# Side-chain swaps in a minibinder for a UbiC transcription regulator-associated protein

The target is a UbiC transcription regulator-associated domain-containing protein from a Bacillota bacterium.

Target sequence: MANETIKAKVIQLVQKDPFLSIDEIAAQVETTPRYVRTILSEANLSLLQLRKHYARMMELQLNRDQAAAELKQYEPQLKLVKVKDAAAAELLKQDPEAELLKISQMQRLDRIPVFCELITYLDLKLRLEDMSGPLRQILASAQEVDKLELKQSWVEVVVNQGNLSRLLLDRDDQPLLKLTYLLADGINSIAVETQWLPAEGILLRSQGGGFEIAADFS

Starting binder: GEIIIEEPFRVPKSDPDFLARLVKLAILLFKYFHKKGLEFSAIIKLEETEDFIDVKVRFRIRKKKS

Here is the predicted structure of the unmutated complex.
């Protein structure tokens, strides 16, 4: 029991900080350097490989930070446009010819470019004009709620979308993912949000009625 | 014309990676038909129940516009 606790501490510690020496690990978990080596050998863990992995993850993070800094010159701008959109109107239980408000924003999730559009009721225009930040958050603030609810979501794999492909892809033979969310304040549907992102290099999981998006490093 | 293939099925909630597999399949089909000069798209709709996720997949294949 105590030895299994030491094993767990060693494994956790080397995965958290693979640059600690064997002697430092042994001191922190109060055991011998020889036992630390035995634990790592039995767990098939190599400090060399863990250090290489950690250094690679740090390089990927620096590249993400550099890409993000390059995109900050394109600060998120809320573009508010009146539109007629029969599909969105149907989801919002409005007349197909109703004028609605479309809000657009370029975002990033890690290193993944995401183009976001949100369609909502036109009468919200004045409340939203002075706001900044992520579209869902500004809409939640306008509705005086902490968080909007997801009523529906789905994903599409779609062909090249012209200008969106130039913003999101480095090659025109790649598909886009289109994620659609129906957002609500209680029982009332108030917005349809659409997110476009590159389809390749993405892992999607179903989570809580929506999607978890992660980069696919494999 | 166009070809539409629609397939409903049910997935247990204990299989969290099914969506990733479906999306990867859709990407492969996109690339396959793109090489043949055809447009491919897919819609994947999910409805959660207590124990399962009900999935509706629609594939659409059509000729590219000239």
């Amino acid at each position: 029991m105590a030895n299994e606790t030491i094993k767990a501490k060693v494994i956790q510690l080397v995965q958290k900080d693979p640059f600690l020496s064997i002697d430092e690990i042994a001191a922190q978990v109060e055991t011998t350097p020889r036992y630390v080596r035995t634990i790592l050998s039995e767990a098939n863990l190599s400090l060399l490989q863990l250090r290489k992995h950690y250094a690679r993850m740090m390089e990927l993070q620096l590249n993400r930070d550099q890409a993000a800094a390059e995109l900050k010159q394109y600060e998120p701008q809320l573009k508010l446009v009146k539109v007629k959109d029969a599909a969105a109107a149907e989801l919002l239980k409005q007349d197909p010819e109703a004028e609605l408000l479309k809000i657009s924003q370029m975002q990033r999730l890690d290193r993944i470019p995401v183009f976001c559009e949100l369609i909502t009721y036109l009468d919200l225009k004045l409340r939203l004009e002075d706001m900044s930040g992520p579209l869902r958050q500004i809409l939640a603030s306008a509705q005086e709620v902490d968080k909007l609810e997801l009523k529906q979501s789905w994903v599409e794999v779609v062909v090249n979308q012209g200008n969106l492909s130039r913003l999101l892809l480095d090659r025109d033979d790649q598909p886009l993912l289109k994620l659609t969310y129906l957002l609500a304040d209680g029982i009332n549907s108030i917005a349809v949000e659409t997110q476009w992102l590159p389809a390749e290099g993405i892992l999607l999981r179903s989570q809580g009625g929506g999607f978890e998006i992660a980069a696919d490093f494999s | 014309g166009e070809i539409i293939i629609e397939e409903p099925f049910r997935v247990p909630k204990s299989d969290p990676d099914f969506l990733a597999r479906l999306v990867k399949l859709a990407i492969l089909l996109f690339k396959y038909f793109h090489k043949k000069g055809l447009e491919f798209s897919a819609i994947i709709k999910l409805e959660e129940t207590e124990d399962f996720i009900d999935v509706k997949v629609r594939f659409r294949i059509r000729k590219k516009k000239s």

Every structure and outcome here is a computed prediction, unverified by measurement.

## H34W

Could H34W cost the binder some of its grip?

Result: No, the predicted grip tightens. On the binder's first helix, H34 rests against target loop residue D173. Tryptophan keeps that contact and reaches D172, so its broader ring probably covers the loop better. This candidate becomes the baseline, the design to beat.

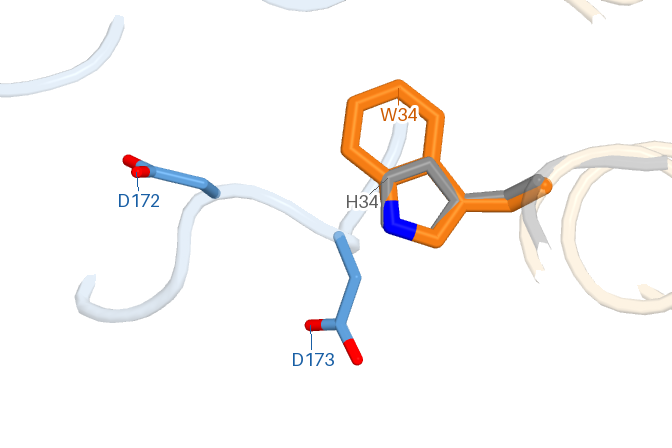
H34W beside target D172 and D173, with the old side chain gray, the new one orange and target residues blue. Each close-up shows one of several predicted models, with close polar atoms joined by dashes; the text goes by what most predictions agree on, which may be fewer bonds.

## W34H + I44W

Should we expect W34H + I44W to bind worse than the baseline?

Result: Yes, far worse, and the model cannot place the binder reliably. The candidate gives up W34 and enlarges I44, which sits on the binder's second strand and meets target V155 through both backbone and side chain. The starting design docks with H34, so suspicion falls on W44, but no contacts are available to confirm it.

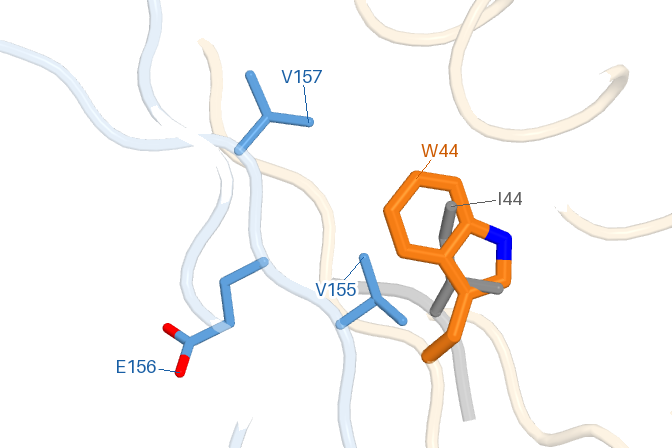
I44W near target V155, E156 and V157.

## L19F + W34N

Would L19F + W34N strengthen the grip?

Result: No, the predicted grip weakens sharply. F19, on the binder's helix, touches target L204, R205, S206 and F211 just as leucine does. N34 has no lasting contact, and binder A26 and I27 lose some of their packing. Losing the tryptophan is a plausible cause, though either swap could contribute.

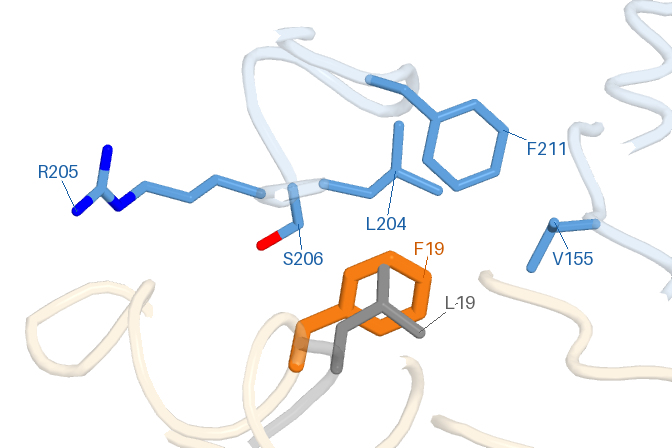
L19F among target L204, R205, S206 and F211.

## W34R

What is the binding outcome of W34R?

Result: A large predicted reduction. Arginine forms a salt bridge and a backbone hydrogen bond with target D173 but gives up D172. Binder A26 also leaves target V157, and I27 leaves target P175 and E200. Acidic as this loop is, a broad ring seems to suit it better than an opposite charge. W34 stays.

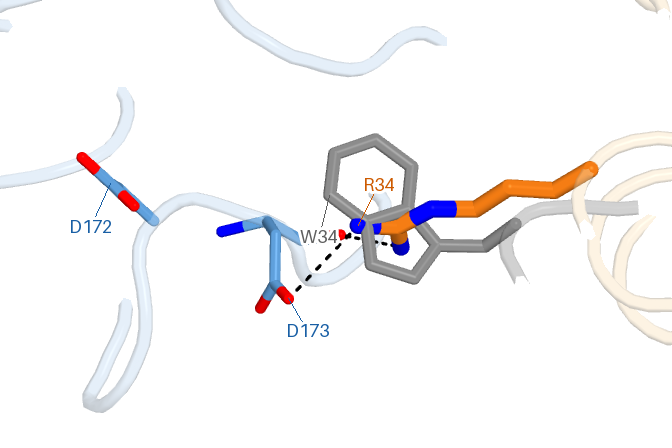
W34R next to target D172 and D173.

## K31R + E39D

Could K31R + E39D loosen the binder's hold?

Result: Yes, the modelled hold is much looser. Both swaps preserve charge. R31 on the helix keeps the salt bridge to target E200, and the shorter D39 on the strand still lies against target V159. The contacts do not explain the drop, and neither swap can be singled out.

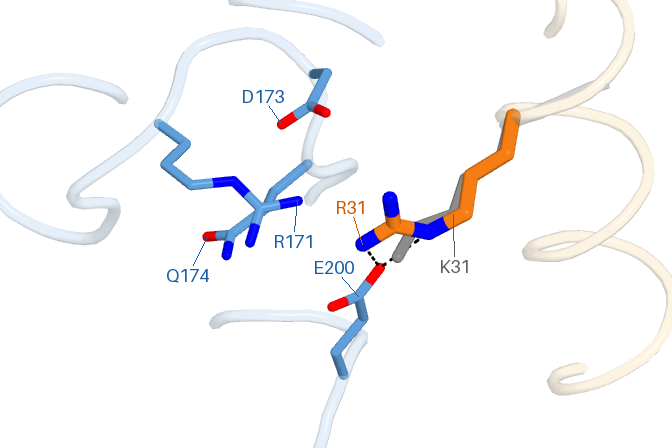
K31R with target R171, D173, Q174 and E200.

## F30W + S41V

Is F30W + S41V predicted to bind worse than the baseline?

Result: No, about the same. On the helix, F30 meets target V159, Q174 and P175, and tryptophan extends this to V157, V158 and D173. On the strand, V41 settles against target V158, which serine only grazes. The wider contact brings no net gain, so the baseline stands.

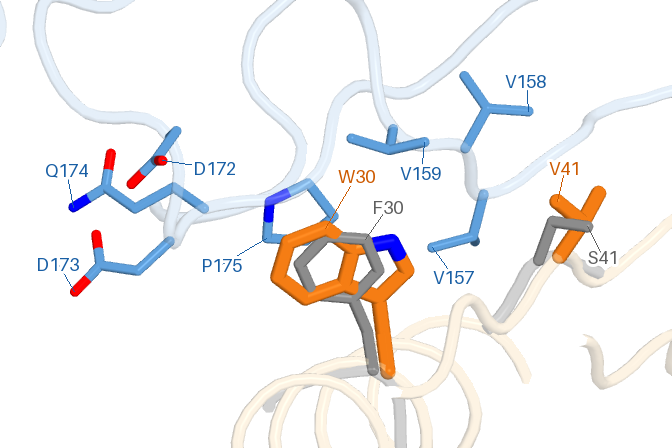
F30W + S41V along target V157 to V159 and D172 to P175.

## F30M + I43T

Would F30M + I43T give a firmer grip?

Result: Yes, predicted binding strengthens. M30 keeps target V159 and P175 while releasing Q174, and T43 on the strand lies against target E156 as isoleucine does. Nearby, binder W34 gains target V159 and N160, and binder E39 hydrogen-bonds to N160.

Flexible methionine may let its neighbours settle, and polar threonine may better suit an acidic partner, but the credit cannot be divided. Both swaps join W34 in the new baseline.

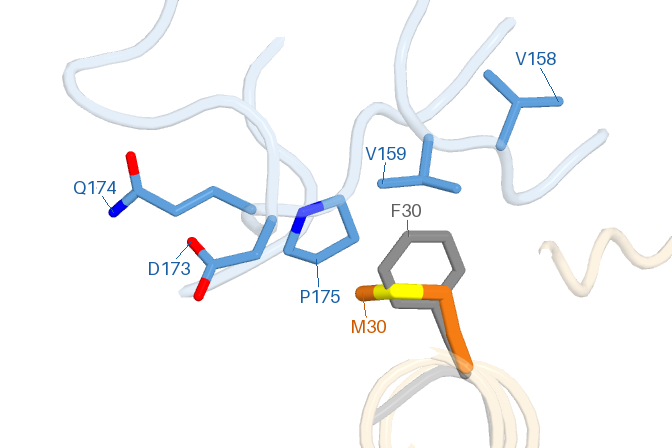
F30M near target V159, Q174 and P175.

## I44V

What does I44V do to binding?

Result: No meaningful shift is predicted. Valine keeps the backbone hydrogen bond and side-chain contact with target V155, although binder E39 slips off target V159. Isoleucine's extra carbon appears dispensable. The baseline keeps I44.

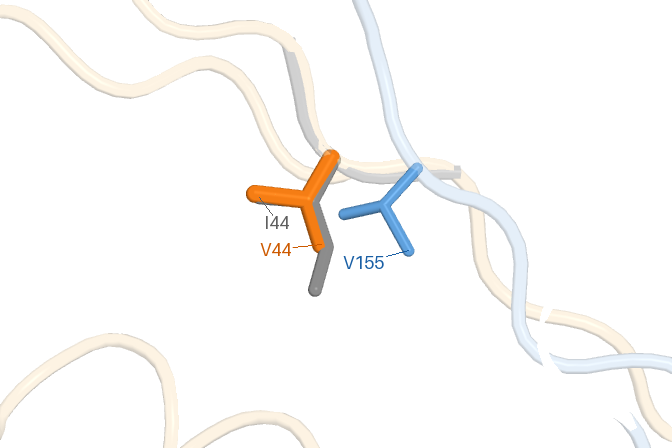
I44V against target V155.

## L19T

Could L19T cost the binder some grip?

Result: Yes, the predicted grip loosens. Binder L19 nestles among target L204, R205, S206 and F211. Threonine keeps L204 and F211 and hydrogen-bonds to S206, but loses R205. The new bond apparently cannot repay the loss of leucine's greasy bulk.

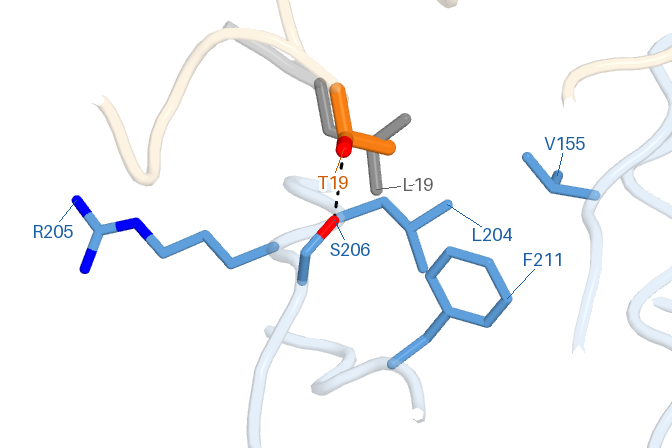
L19T among target L204, R205, S206 and F211.

## L19A

Should L19A be expected to bind worse than the baseline?

Result: Yes, far worse. Alanine only brushes target L204 and F211. Binder P16, A20 and V23 find new contacts, but the salt bridge from binder K24 to target D216 disappears. Together with threonine, this suggests that the less position 19 fills its hydrophobic site, the more the design suffers.

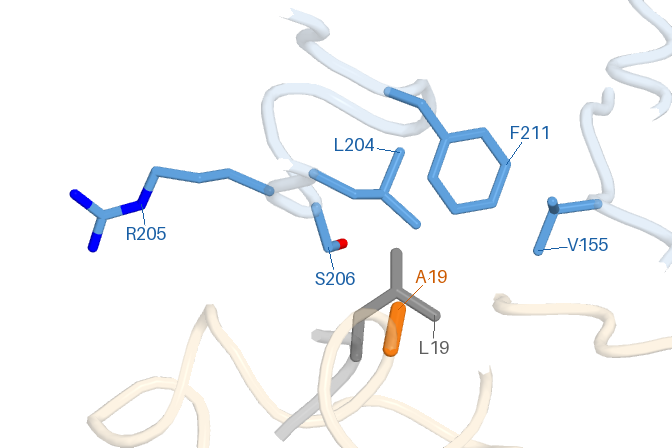
L19A facing target L204 and F211.

## E48R

Would E48R strengthen the binder's hold?

Result: No, predicted binding stays roughly level. In the baseline, E48 on the binder's strand only skims target S206 and G209. Arginine adds a hydrogen bond to S206, but such a peripheral bond may be worth little when water competes for it. E48 stays.

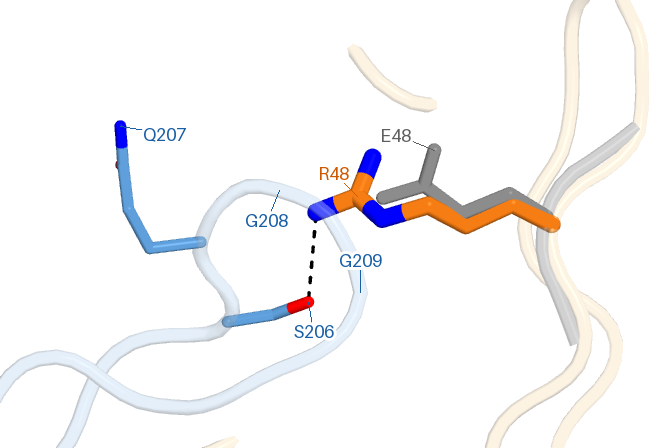
E48R beside target S206 to G209.

## L19Y + M30D

How does binding respond to L19Y + M30D?

Result: With a large predicted reduction, and no trustworthy docked structure. Tyrosine brings a bulky, polar-tipped ring to leucine's site by target L204 and F211. Aspartate puts a charge where methionine meets nonpolar target V159 and P175. Either could be disruptive, and this candidate cannot separate them.

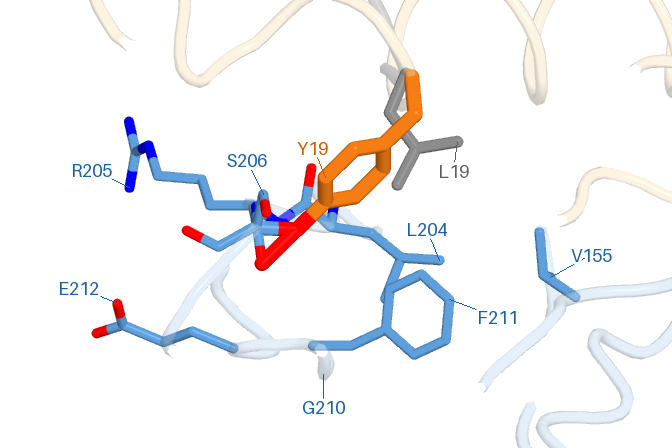
L19Y near target L204, R205, S206 and F211.

## F40Y

Could F40Y weaken the grip?

Result: Yes, the modelled grip loosens. On the binder's strand, both rings make only glancing contact with target V157 and V159, so the interface offers no explanation. The added hydroxyl might disturb the binder's own packing, but that is a guess.

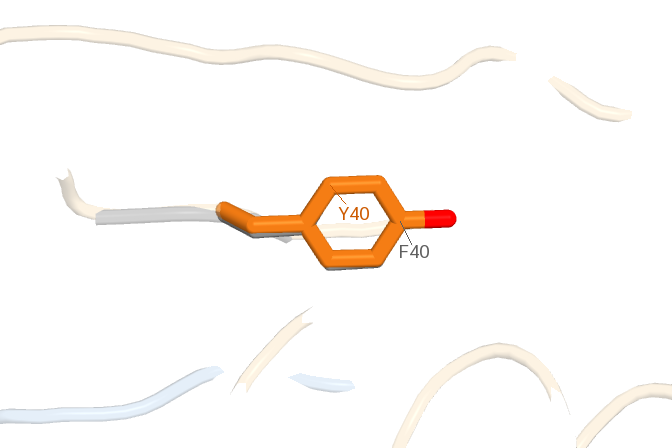
F40Y, with no target residue near enough to draw.

## A20P + K31H

Is A20P + K31H expected to fall behind the baseline?

Result: No, it comes out about the same. Proline lacks an amide hydrogen, and binder position 20 trades its backbone bond with target L204 for contact with L203. H31 replaces the salt bridge to target E200 with a hydrogen bond. Both trades seem tolerable together, and neither is carried forward.

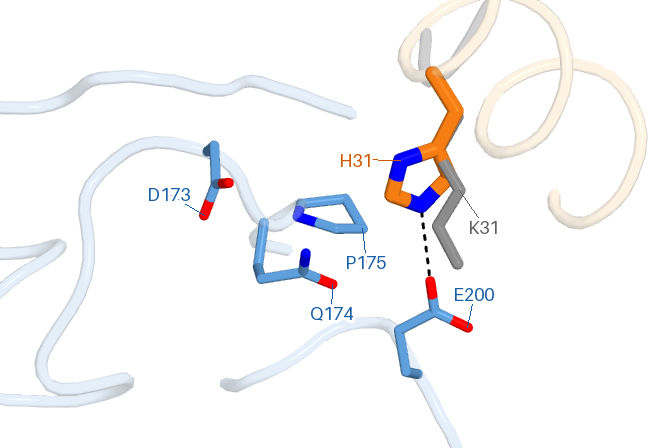
K31H near target E200 and D173 to P175.

## I27V + K31H

Would I27V + K31H tighten binding?

Result: No, predicted binding hardly moves. The smaller V27 on the helix keeps target P175 and E200 but loses A199, while H31 again hydrogen-bonds to target E200. A full salt bridge at binder position 31 looks optional. The baseline is unchanged.

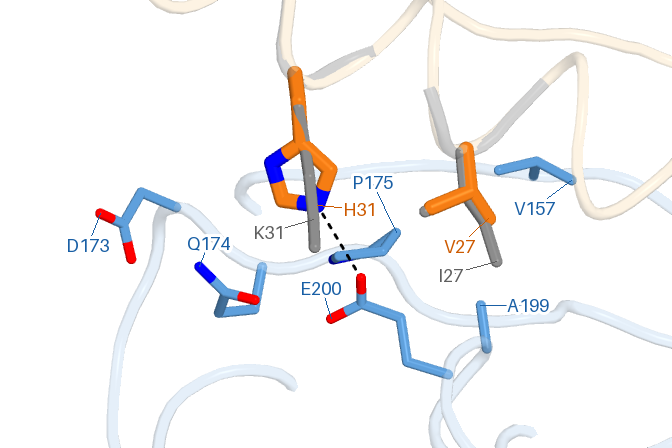
I27V + K31H with target P175, A199 and E200.

## E48D

What is the binding outcome of E48D?

Result: No meaningful predicted change. The shorter acid drops the binder's faint contact with target S206 and only grazes G209. With arginine also neutral, this position seems to contribute little.

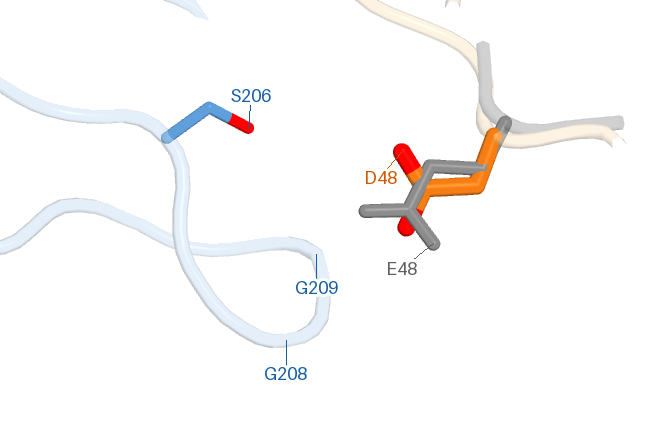
E48D near target S206, G208 and G209.

## D17E + I44Y

Could D17E + I44Y cost the binder its hold?

Result: No, the predicted hold stays as before. E17 on the helix retains the salt bridge to target R205, and Y44 keeps both backbone and side-chain contact with target V155. Binder K24 loses target D216, while binder V23 gains target L177. An aromatic ring can evidently fit at position 44, so size alone is an incomplete explanation for the tryptophan candidate. Neither swap is kept.

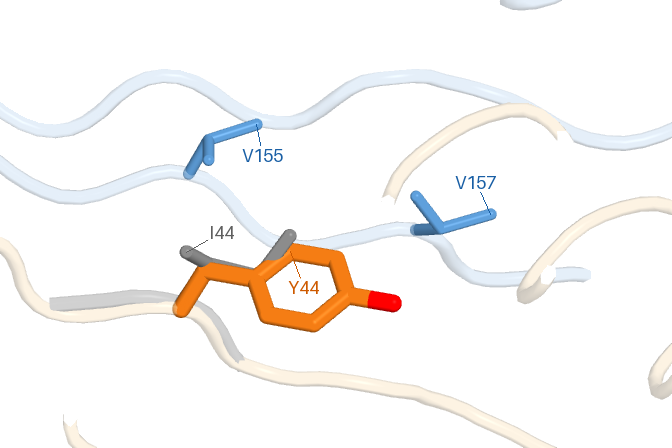
I44Y beside target V155 and V157.

## F40L + L46I

Should F40L + L46I be expected to bind worse than the baseline?

Result: No, about the same. Both strand positions stay marginal, with L40 skimming target V157 and V159, and I46 skimming target S206 and F211. Nonpolar replacements seem acceptable here, but the baseline stands.

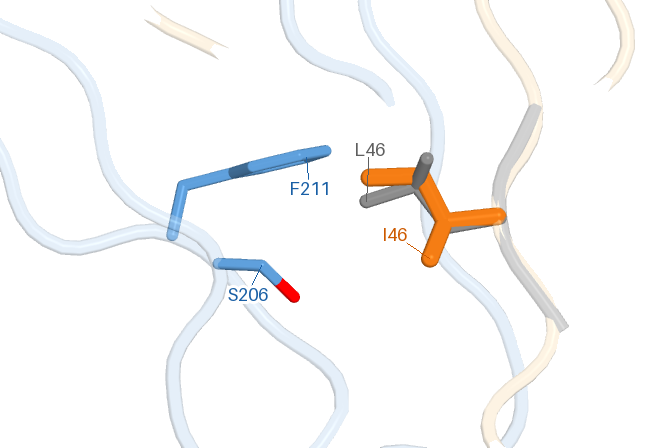
L46I near target S206 and F211, with the old binder laid onto the new pose.

## What this target wants from a binder

The best design carries F30M + H34W + I43T. It is predicted to bind better than the start, with a confidently modelled interface.

Final binder: GEIIIEEPFRVPKSDPDFLARLVKLAILLMKYFWKKGLEFSATIKLEETEDFIDVKVRFRIRKKKS

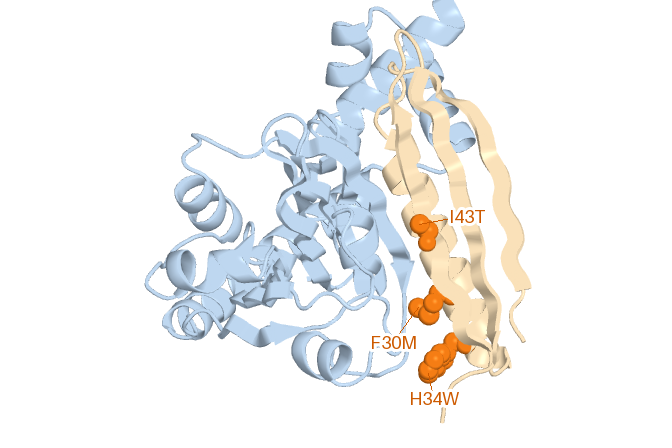
The whole final complex, with the target pale blue, the binder pale orange and side chains changed from the start as orange spheres.

The predictions favor a binder that lays a strand along the target's own, with backbone bonds from binder A42 and I44 to target V157 and V155. Position 44 accepts isoleucine, valine or tyrosine, while tryptophan is suspect.

On the binder's helix, they favor leucine at 19, filling the site by target L204 and F211, and tryptophan at 34, covering target V159, N160, D172 and D173. Between them, nonpolar side chains at 27 and 30 meet target P175. Methionine at 30 is favored in combination with threonine at 43.

Binder D17, K24 and K31 form salt bridges with target R205, D216 and E200, though the latter two can lapse without a net predicted cost. Position 48 tolerates either charge.

The predictions argue against shrinking L19, replacing W34 with arginine, or putting tyrosine at 40. The pairs K31R + E39D, L19F + W34N and L19Y + M30D are also best avoided, although the blame within each is unresolved. Well-fitted packing at binder positions 19 and 34 appears to matter more than an extra hydrogen bond or salt bridge.